Substitutions in a minibinder directed at ApaG

The binder covered a stretch of β-sheet on the bacterial protein ApaG, together with adjoining loops and a short helix. This surface presented a strand open to backbone pairing, a hydrophobic patch and several charged side chains. All structures and outcomes were computed rather than measured, with each effect inferred from how a modelled interface was rated.

Target sequence: MHTTDSQPSARPDTPPDIEVIAVPTFLAQHSDVTQNRFVFAYSITLHNRGHEAARLLERHWIITHADGQTEVVRGPGVVGEQPLLEPGASYTYSSGAVIPTPVGTMHGDYLFVRANGERFTVPIPSFTLSIPRVLH

Starting binder, 82 residues: MSVREAALELLRAAGLDEKEAKKYRVLFIFVIKYEDGSYRMGIVLKNRKTGEIKEGSIELKDFTEEDVEEISDLLNKIASTQ

Predicted complex (target, then binder):
Amino acid sequence: MHTTDSQPSARPDTPPDIEVIAVPTFLAQHSDVTQNRFVFAYSITLHNRGHEAARLLERHWIITHADGQTEVVRGPGVVGEQPLLEPGASYTYSSGAVIPTPVGTMHGDYLFVRANGERFTVPIPSFTLSIPRVLH
Amino acid sequence: MSVREAALELLRAAGLDEKEAKKYRVLFIFVIKYEDGSYRMGIVLKNRKTGEIKEGSIELKDFTEEDVEEISDLLNKIASTQ
């Protein structure tokens, strides 16, 4: 009697269904170092790598300034938008963050929902906001 | 509508007039460009003393990318005058 008992298919670490790409840039023209105002643009791309549609419900951002102070912001979607990402679709938006230090970090997560009501979170990988090092 | 009028409208969408906005600082400015060339622009502000968060957004038609950048500059200047 032949048994075809292959090992149970345990899913190894699965990449997130939603890929998050953040690309930051320092905006020297819009900053004012004499008033400790440092402006960074960043482009966020959300790409649905999964096989099911998902709607962006909430954003959760954690910003840490170089002085150690932390800002936490939660809110629905991308202010005024809760896009539905079909399988294979991408959604891109631009944002500017204003911090009082020349260096900081951003990270967080997005909350999504599927058509069946299942909610899941997608981490936003940490990225650095930094002025160019050539200041000295 | 002018760049300045648009900046004030965005503040009003966040529940603030220009005088009240001086009590806040800008945390984020969001820009979404639609396929028809129009924009949605959002702002998130934090009260300097209490930490209260306010946010709002508006749609902008017939504005250029340069106009949107200028709106962002005006908002940062309005909320950073202390």

The binder's first strand paired with target S94, G96 and V98, its second and third strands reached target E71, E81 and R59, and its third helix lay against target H30. Each candidate was made from the parent, meaning the best design up to that point. Substitutions always refer to the binder.

1. R25Q+G56A+K77Q altered a first-strand arginine that formed a salt bridge with target E71, and two residues that grazed target V79 and R37. The prediction was that, should these be adopted, the target would be held far more weakly. No reliable pose emerged. Losing the salt bridge may have mattered, but the three effects could not be separated.

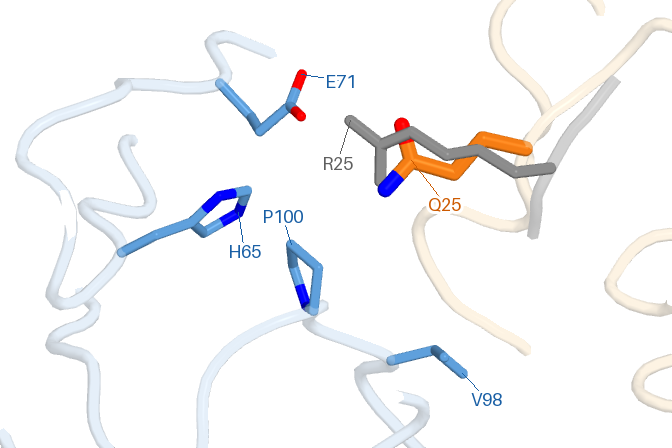
R25Q laid onto the parent's pose near target E71 and V98, with the old side chain gray, the new one orange and target residues blue. Throughout, dashed lines are the polar contacts of just the one model drawn; only those that persist from model to model count as bonds in the text.

2. F28H+V44L+E55P changed all three strands. Binder F28 sat among target Y42, W61, I63, V73, A97 and M106, V44 brushed target V73, and E55 paired with target R59. Relative to the parent, the set seemed to strongly disfavor complex formation in the model. The binder could not be placed with confidence. A polar ring in a hydrophobic pocket and a proline in a strand were both plausible causes.

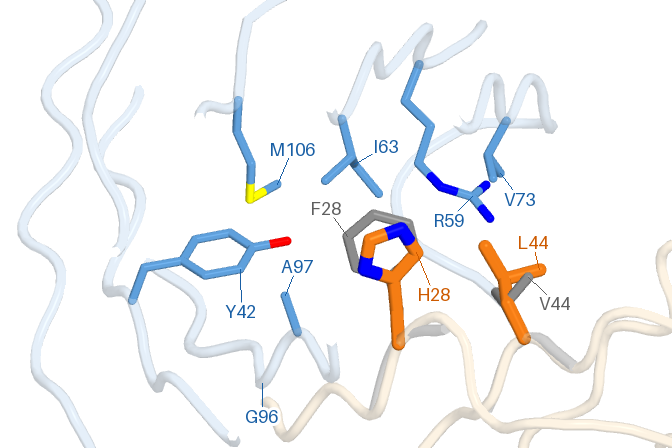
F28H+V44L laid onto the parent's pose, with target Y42, R59, I63 and V73.

3. N76L replaced a third-helix asparagine that only skimmed target R37, V39 and V98. Under N76L, predicted affinity went up, and this candidate became the parent. The leucine rested against target R37, probably offering a better partner for the aliphatic part of that side chain than the amide had.

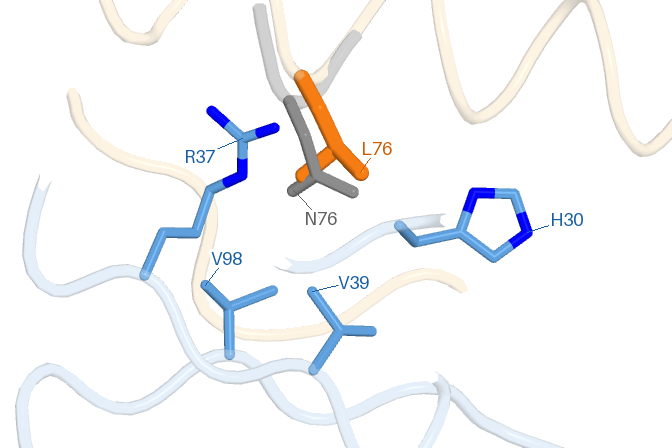
N76L beside target H30, R37, V39 and V98.

4. F28A+I32M+E55P removed the ring from the target's hydrophobic pocket, changed a first-strand isoleucine lying on target V78 and E81, and replaced the partner of target R59. Considered together, these tended to worsen modelled binding greatly. There was no dependable pose to inspect. An emptied pocket, a lost salt bridge or a strand distorted by proline could each have contributed.

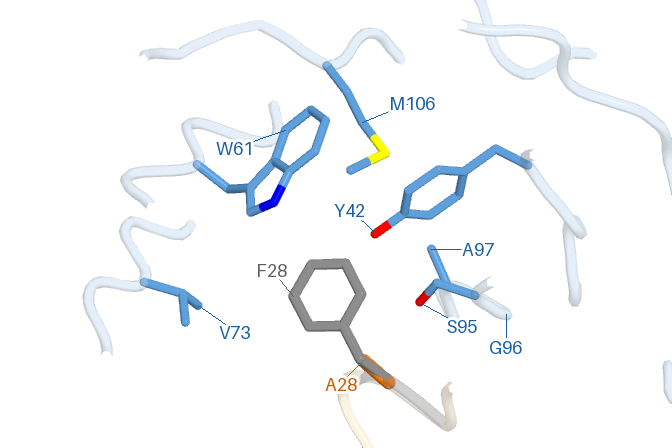
F28A laid onto the parent's pose among target Y42, W61, V73 and M106.

5. F28Y added a hydroxyl to the ring nestled against target Y42, W61, I63 and their neighbours. By the prediction, it probably impaired binding severely. The complex had no convincing arrangement. Because this substitution stood alone, it suggested that the pocket lacked either room for the hydroxyl or a way to satisfy it once buried.

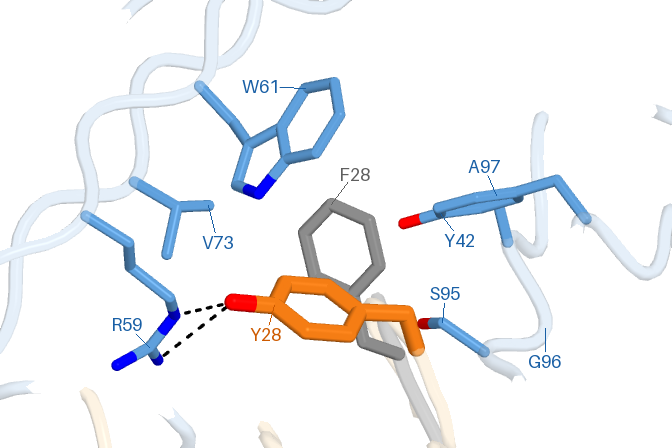
F28Y with target Y42, W61, V73 and A97.

6. L27Q changed a first-strand residue whose backbone was hydrogen-bonded to that of target V98. Applied to this binder, it was predicted to be highly detrimental, and the pose became uncertain. Glutamine can make the same backbone bond, so the contacts did not explain the loss. Perhaps the leucine helped to seat the strand.

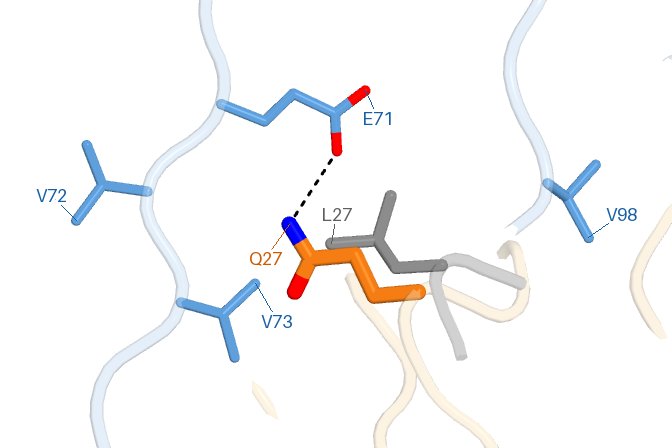
L27Q near target E71, V72, V73 and V98.

7. F28L+E69D+S72I combined a smaller residue in the hydrophobic pocket with two third-helix changes, where E69 grazed target H30 and S72 had no lasting contact. Should the set be adopted, the model indicated, the target would be held more tightly, and it was carried forward. Binder L28 kept target Y42, I63, V73 and A97, while D69 and I72 both settled against target H30. Binder L27, V44 and L76 also gained packing with target E71, V73 and V98, respectively. The whole binder may have seated better, although no one substitution could be credited.

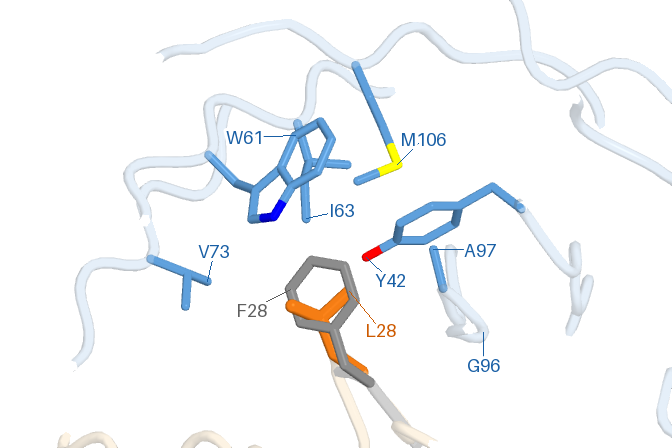
F28L among target Y42, W61, I63, V73 and A97.

8. R25K+E55D+D69L changed the salt-bridge partners of target E71 and R59, and an aspartate resting on target H30. Compared with the parent, the candidate appeared to disfavor the modelled complex markedly. Binder K25 and L69 preserved their predecessors' contacts, but D55 scarcely reached target R59, and binder I72 came away from target H30. The shortened acid was one likely contributor.

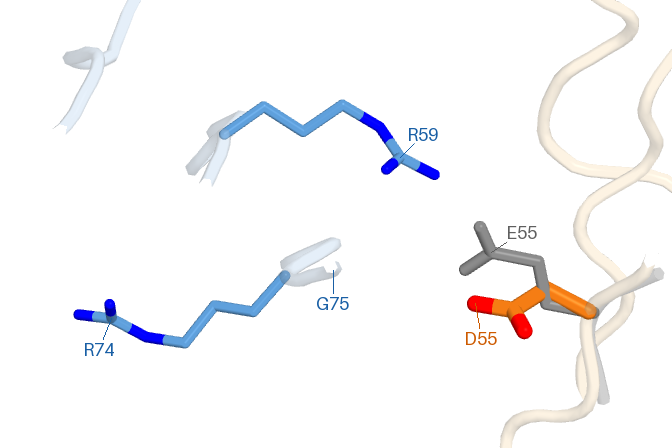
E55D beside target R59, R74 and G75.

9. D73N neutralized a third-helix aspartate that was hydrogen-bonded to target H30. With this substitution, computed affinity held about steady, and the parent was retained. The asparagine kept the bond, which suggested that the position needed a hydrogen-bonding group more than a charge.

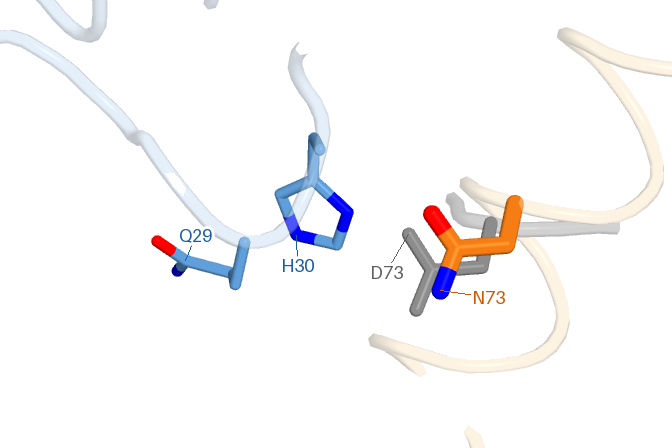
D73N with target Q29 and H30.

10. V31H+I72Q+L76F changed a first-strand valine paired through its backbone with target S94, and helix residues lying on target H30 and on target R37 and V98. Taken as a set, they tended to make predicted binding much worse. Those contacts all survived, and binder F76 even added target H30 and V39, so lost contacts were no explanation. Poorer strand propensity or crowding at the helix was possible.

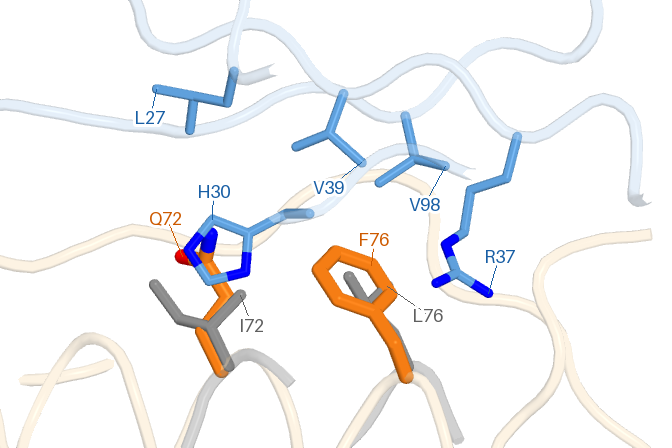
I72Q+L76F near target H30, R37, V39 and V98.

11. R40F+V44Q+K46N reworked the second strand, where R40 and V44 leaned on target V79 and V73, and K46 formed a salt bridge with target E71. Judging by the model, this probably weakened binding greatly. No trustworthy pose remained. Removing two positive charges near target acids, or putting an amide against a valine, might have been responsible.

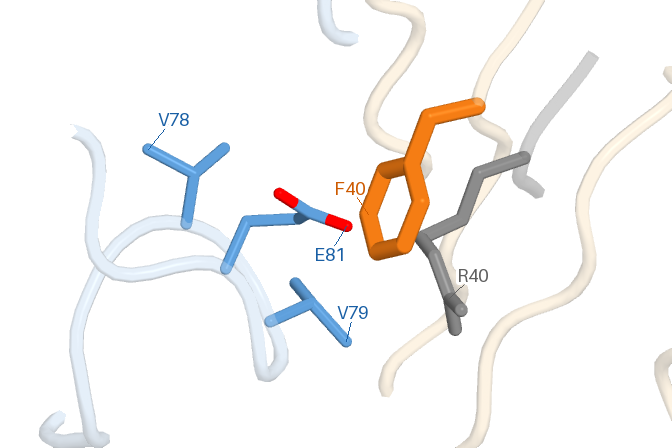
R40F beside target V78, V79 and E81.

12. I32M changed a first-strand residue that by now made only glancing contact with target V78, V79, E81, Y91 and Y93. In this binder it was predicted to be beneficial, and it was kept. The methionine lay against target Y91 and Y93, presumably because its longer, flexible chain could reach the rings. Its presence in candidate 4 had therefore been a poor guide to its effect here.

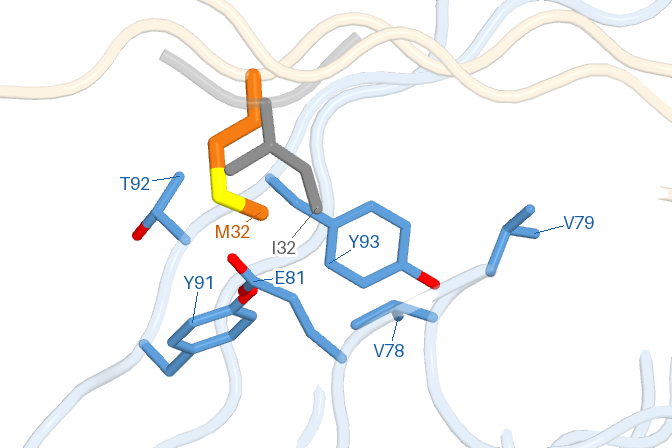
I32M with target V78, E81, Y91 and Y93.

13. V26F+E55N+D69S altered a first-strand valine on target V98, the glutamate paired with target R59, and the aspartate on target H30. Were these adopted, the target was expected to be held much more weakly. Binder F26 still met target V98, but N55 had no stable partner and S69 hardly reached target H30. Packing shifted elsewhere too, with some gains, while binder L28 lost target Y42 and binder F30 lost target V78 and Y93. The missing salt bridge was plausibly only part of the cost.

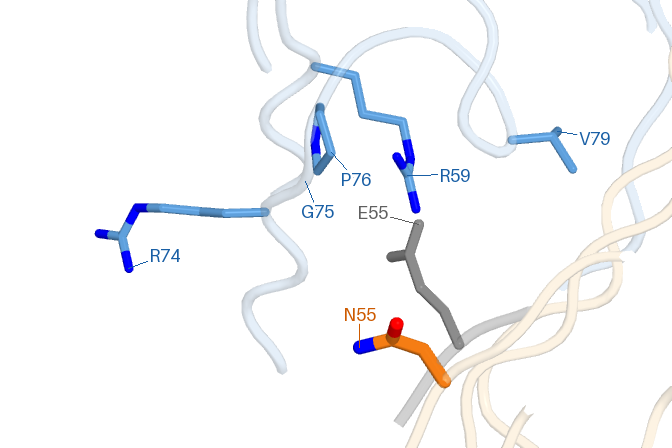
E55N near target R59, R74 and V79.

14. E55D, now alone, shortened the third-strand partner of target R59 by one methylene. Relative to the parent, it seemed to disfavor formation of the predicted complex. The aspartate merely brushed the arginine. Since the charge was unchanged, the salt bridge apparently depended on glutamate's reach.

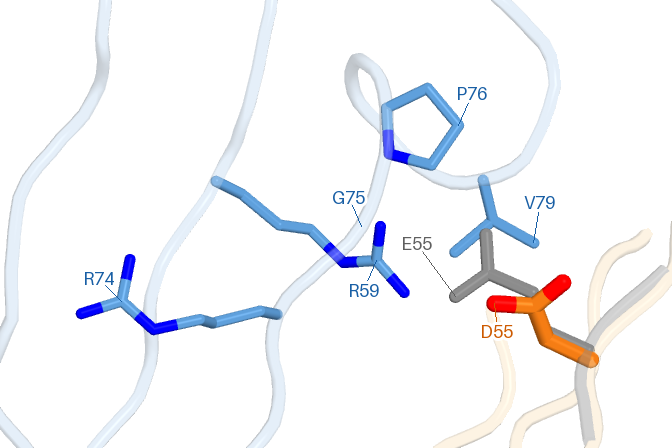
E55D with target R59, R74, G75 and P76.

15. F30S+S57I+T81S replaced a first-strand ring lying on target V78, V79 and Y93, a third-strand serine against target V79, and a loop threonine with no regular contact. Under these substitutions, modelled affinity rose, and the candidate became the parent. Binder S30 touched target V79 and hydrogen-bonded to target S95, whereas I57 only skimmed the surface and S81 stayed free. Binder R40 gained packing on target V79, although V31 lost its backbone bond to target S94. The new polar contact may have helped, but it was not tested alone.

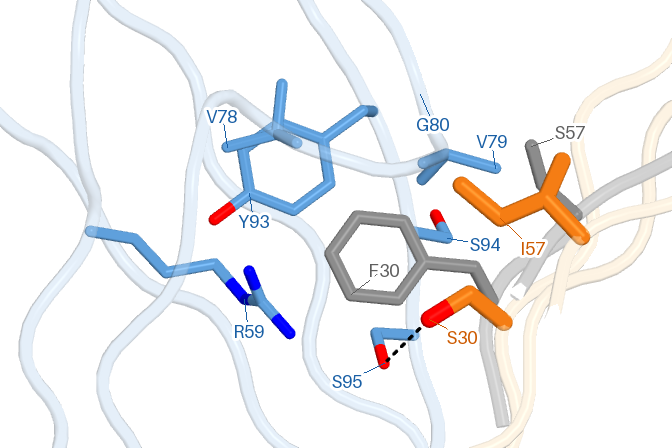
F30S+S57I among target V78, V79, Y93 and S95.

16. R12K exchanged basic residues at a first-helix position with no persistent target contact. Considered alone, it tended to leave predicted binding as it was, and it was not kept. The lysine also stayed clear of the target, as one would expect away from the interface.

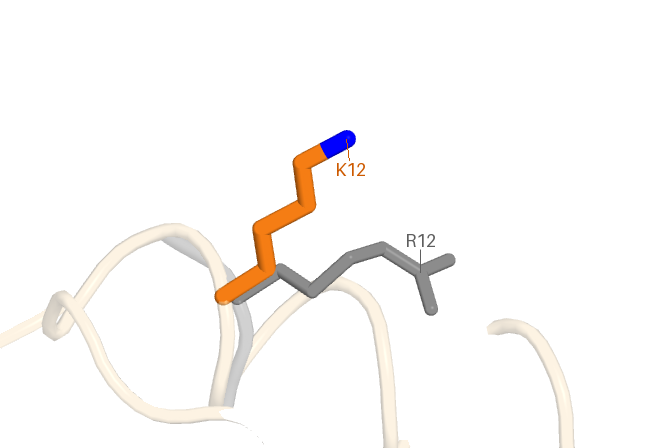
R12K, with no target residue near enough to draw.

17. L28M+S30Q+L76S changed the leucine on target Y42, V73 and A97, the serine bonded to target S95, and the leucine on target R37 and V98. As computed, the combination probably impaired binding badly. Binder M28 shifted toward target W61 and I63, Q30 kept its packing without the hydrogen bond, and S76 lost target V98. Any of these could have loosened the fit.

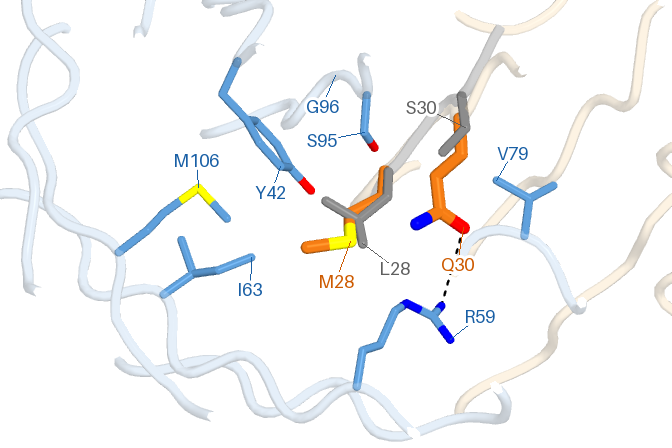
L28M+S30Q with target Y42, I63, V79 and S95.

18. E70K reversed the charge of a third-helix residue that had no consistent contact with the target. Applied to the parent, it was predicted to be roughly neutral for binding, and it was not carried forward. The lysine found no partner either, so charge at this position seemed to matter little.

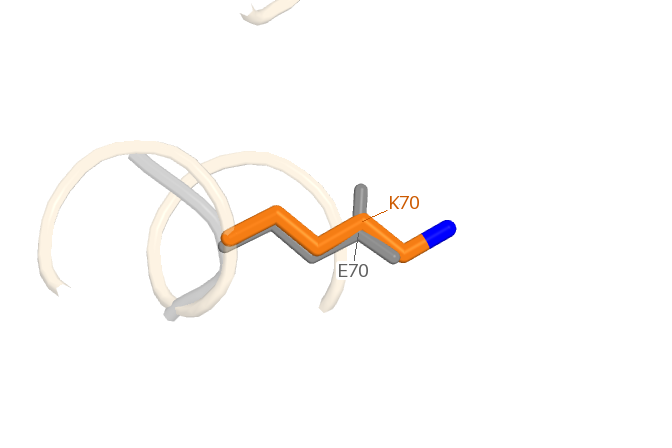
E70K, with no target residue within drawing distance.

The best design was candidate 15, which carried F28L+F30S+I32M+S57I+E69D+S72I+N76L+T81S. Its interface was modelled with confidence, and its predicted binding was far better than that of the starting binder.

Final sequence: MSVREAALELLRAAGLDEKEAKKYRVLLISVMKYEDGSYRMGIVLKNRKTGEIKEGIIELKDFTEEDVDEIIDLLLKIASSQ

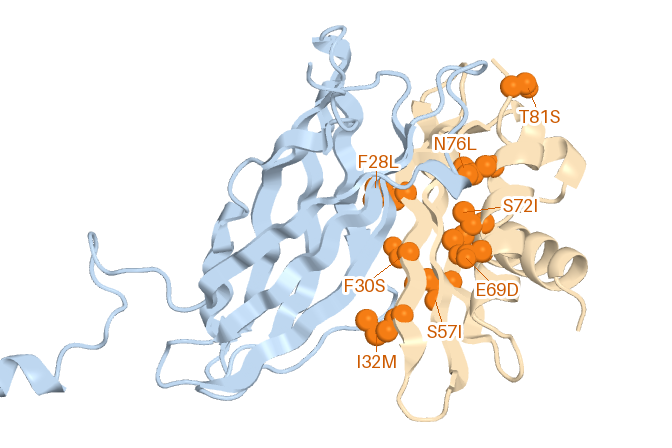
The whole final complex, with the target pale blue, the binder pale orange and side chains that differ from the start as orange spheres.

The predictions favored a binder whose first strand paired with the backbone of target G96 and V98 and placed a nonpolar side chain, leucine in the best design, at position 28 against target Y42, V73 and A97. Along that strand they favored leucine over glutamine at 27 and methionine at 32, reaching target Y91 and Y93. Serine at 30, bonded to target S95, was supported only in combination.

Around this core, the favored designs kept complementary charges: binder R25 and K46 for target E71, binder R40 for target E81, and binder E55 for target R59, the only one of these tested alone. On the third helix, they put leucine at 76 against target R37 and V98, and surrounded target H30 with binder D69, I72 and a hydrogen-bonding residue at 73. Binder positions 12 and 70 offered no gain from the changes tried. The clearest things to avoid, on these predictions, were tyrosine at 28, glutamine at 27 and an acid at 55 too short to reach its partner.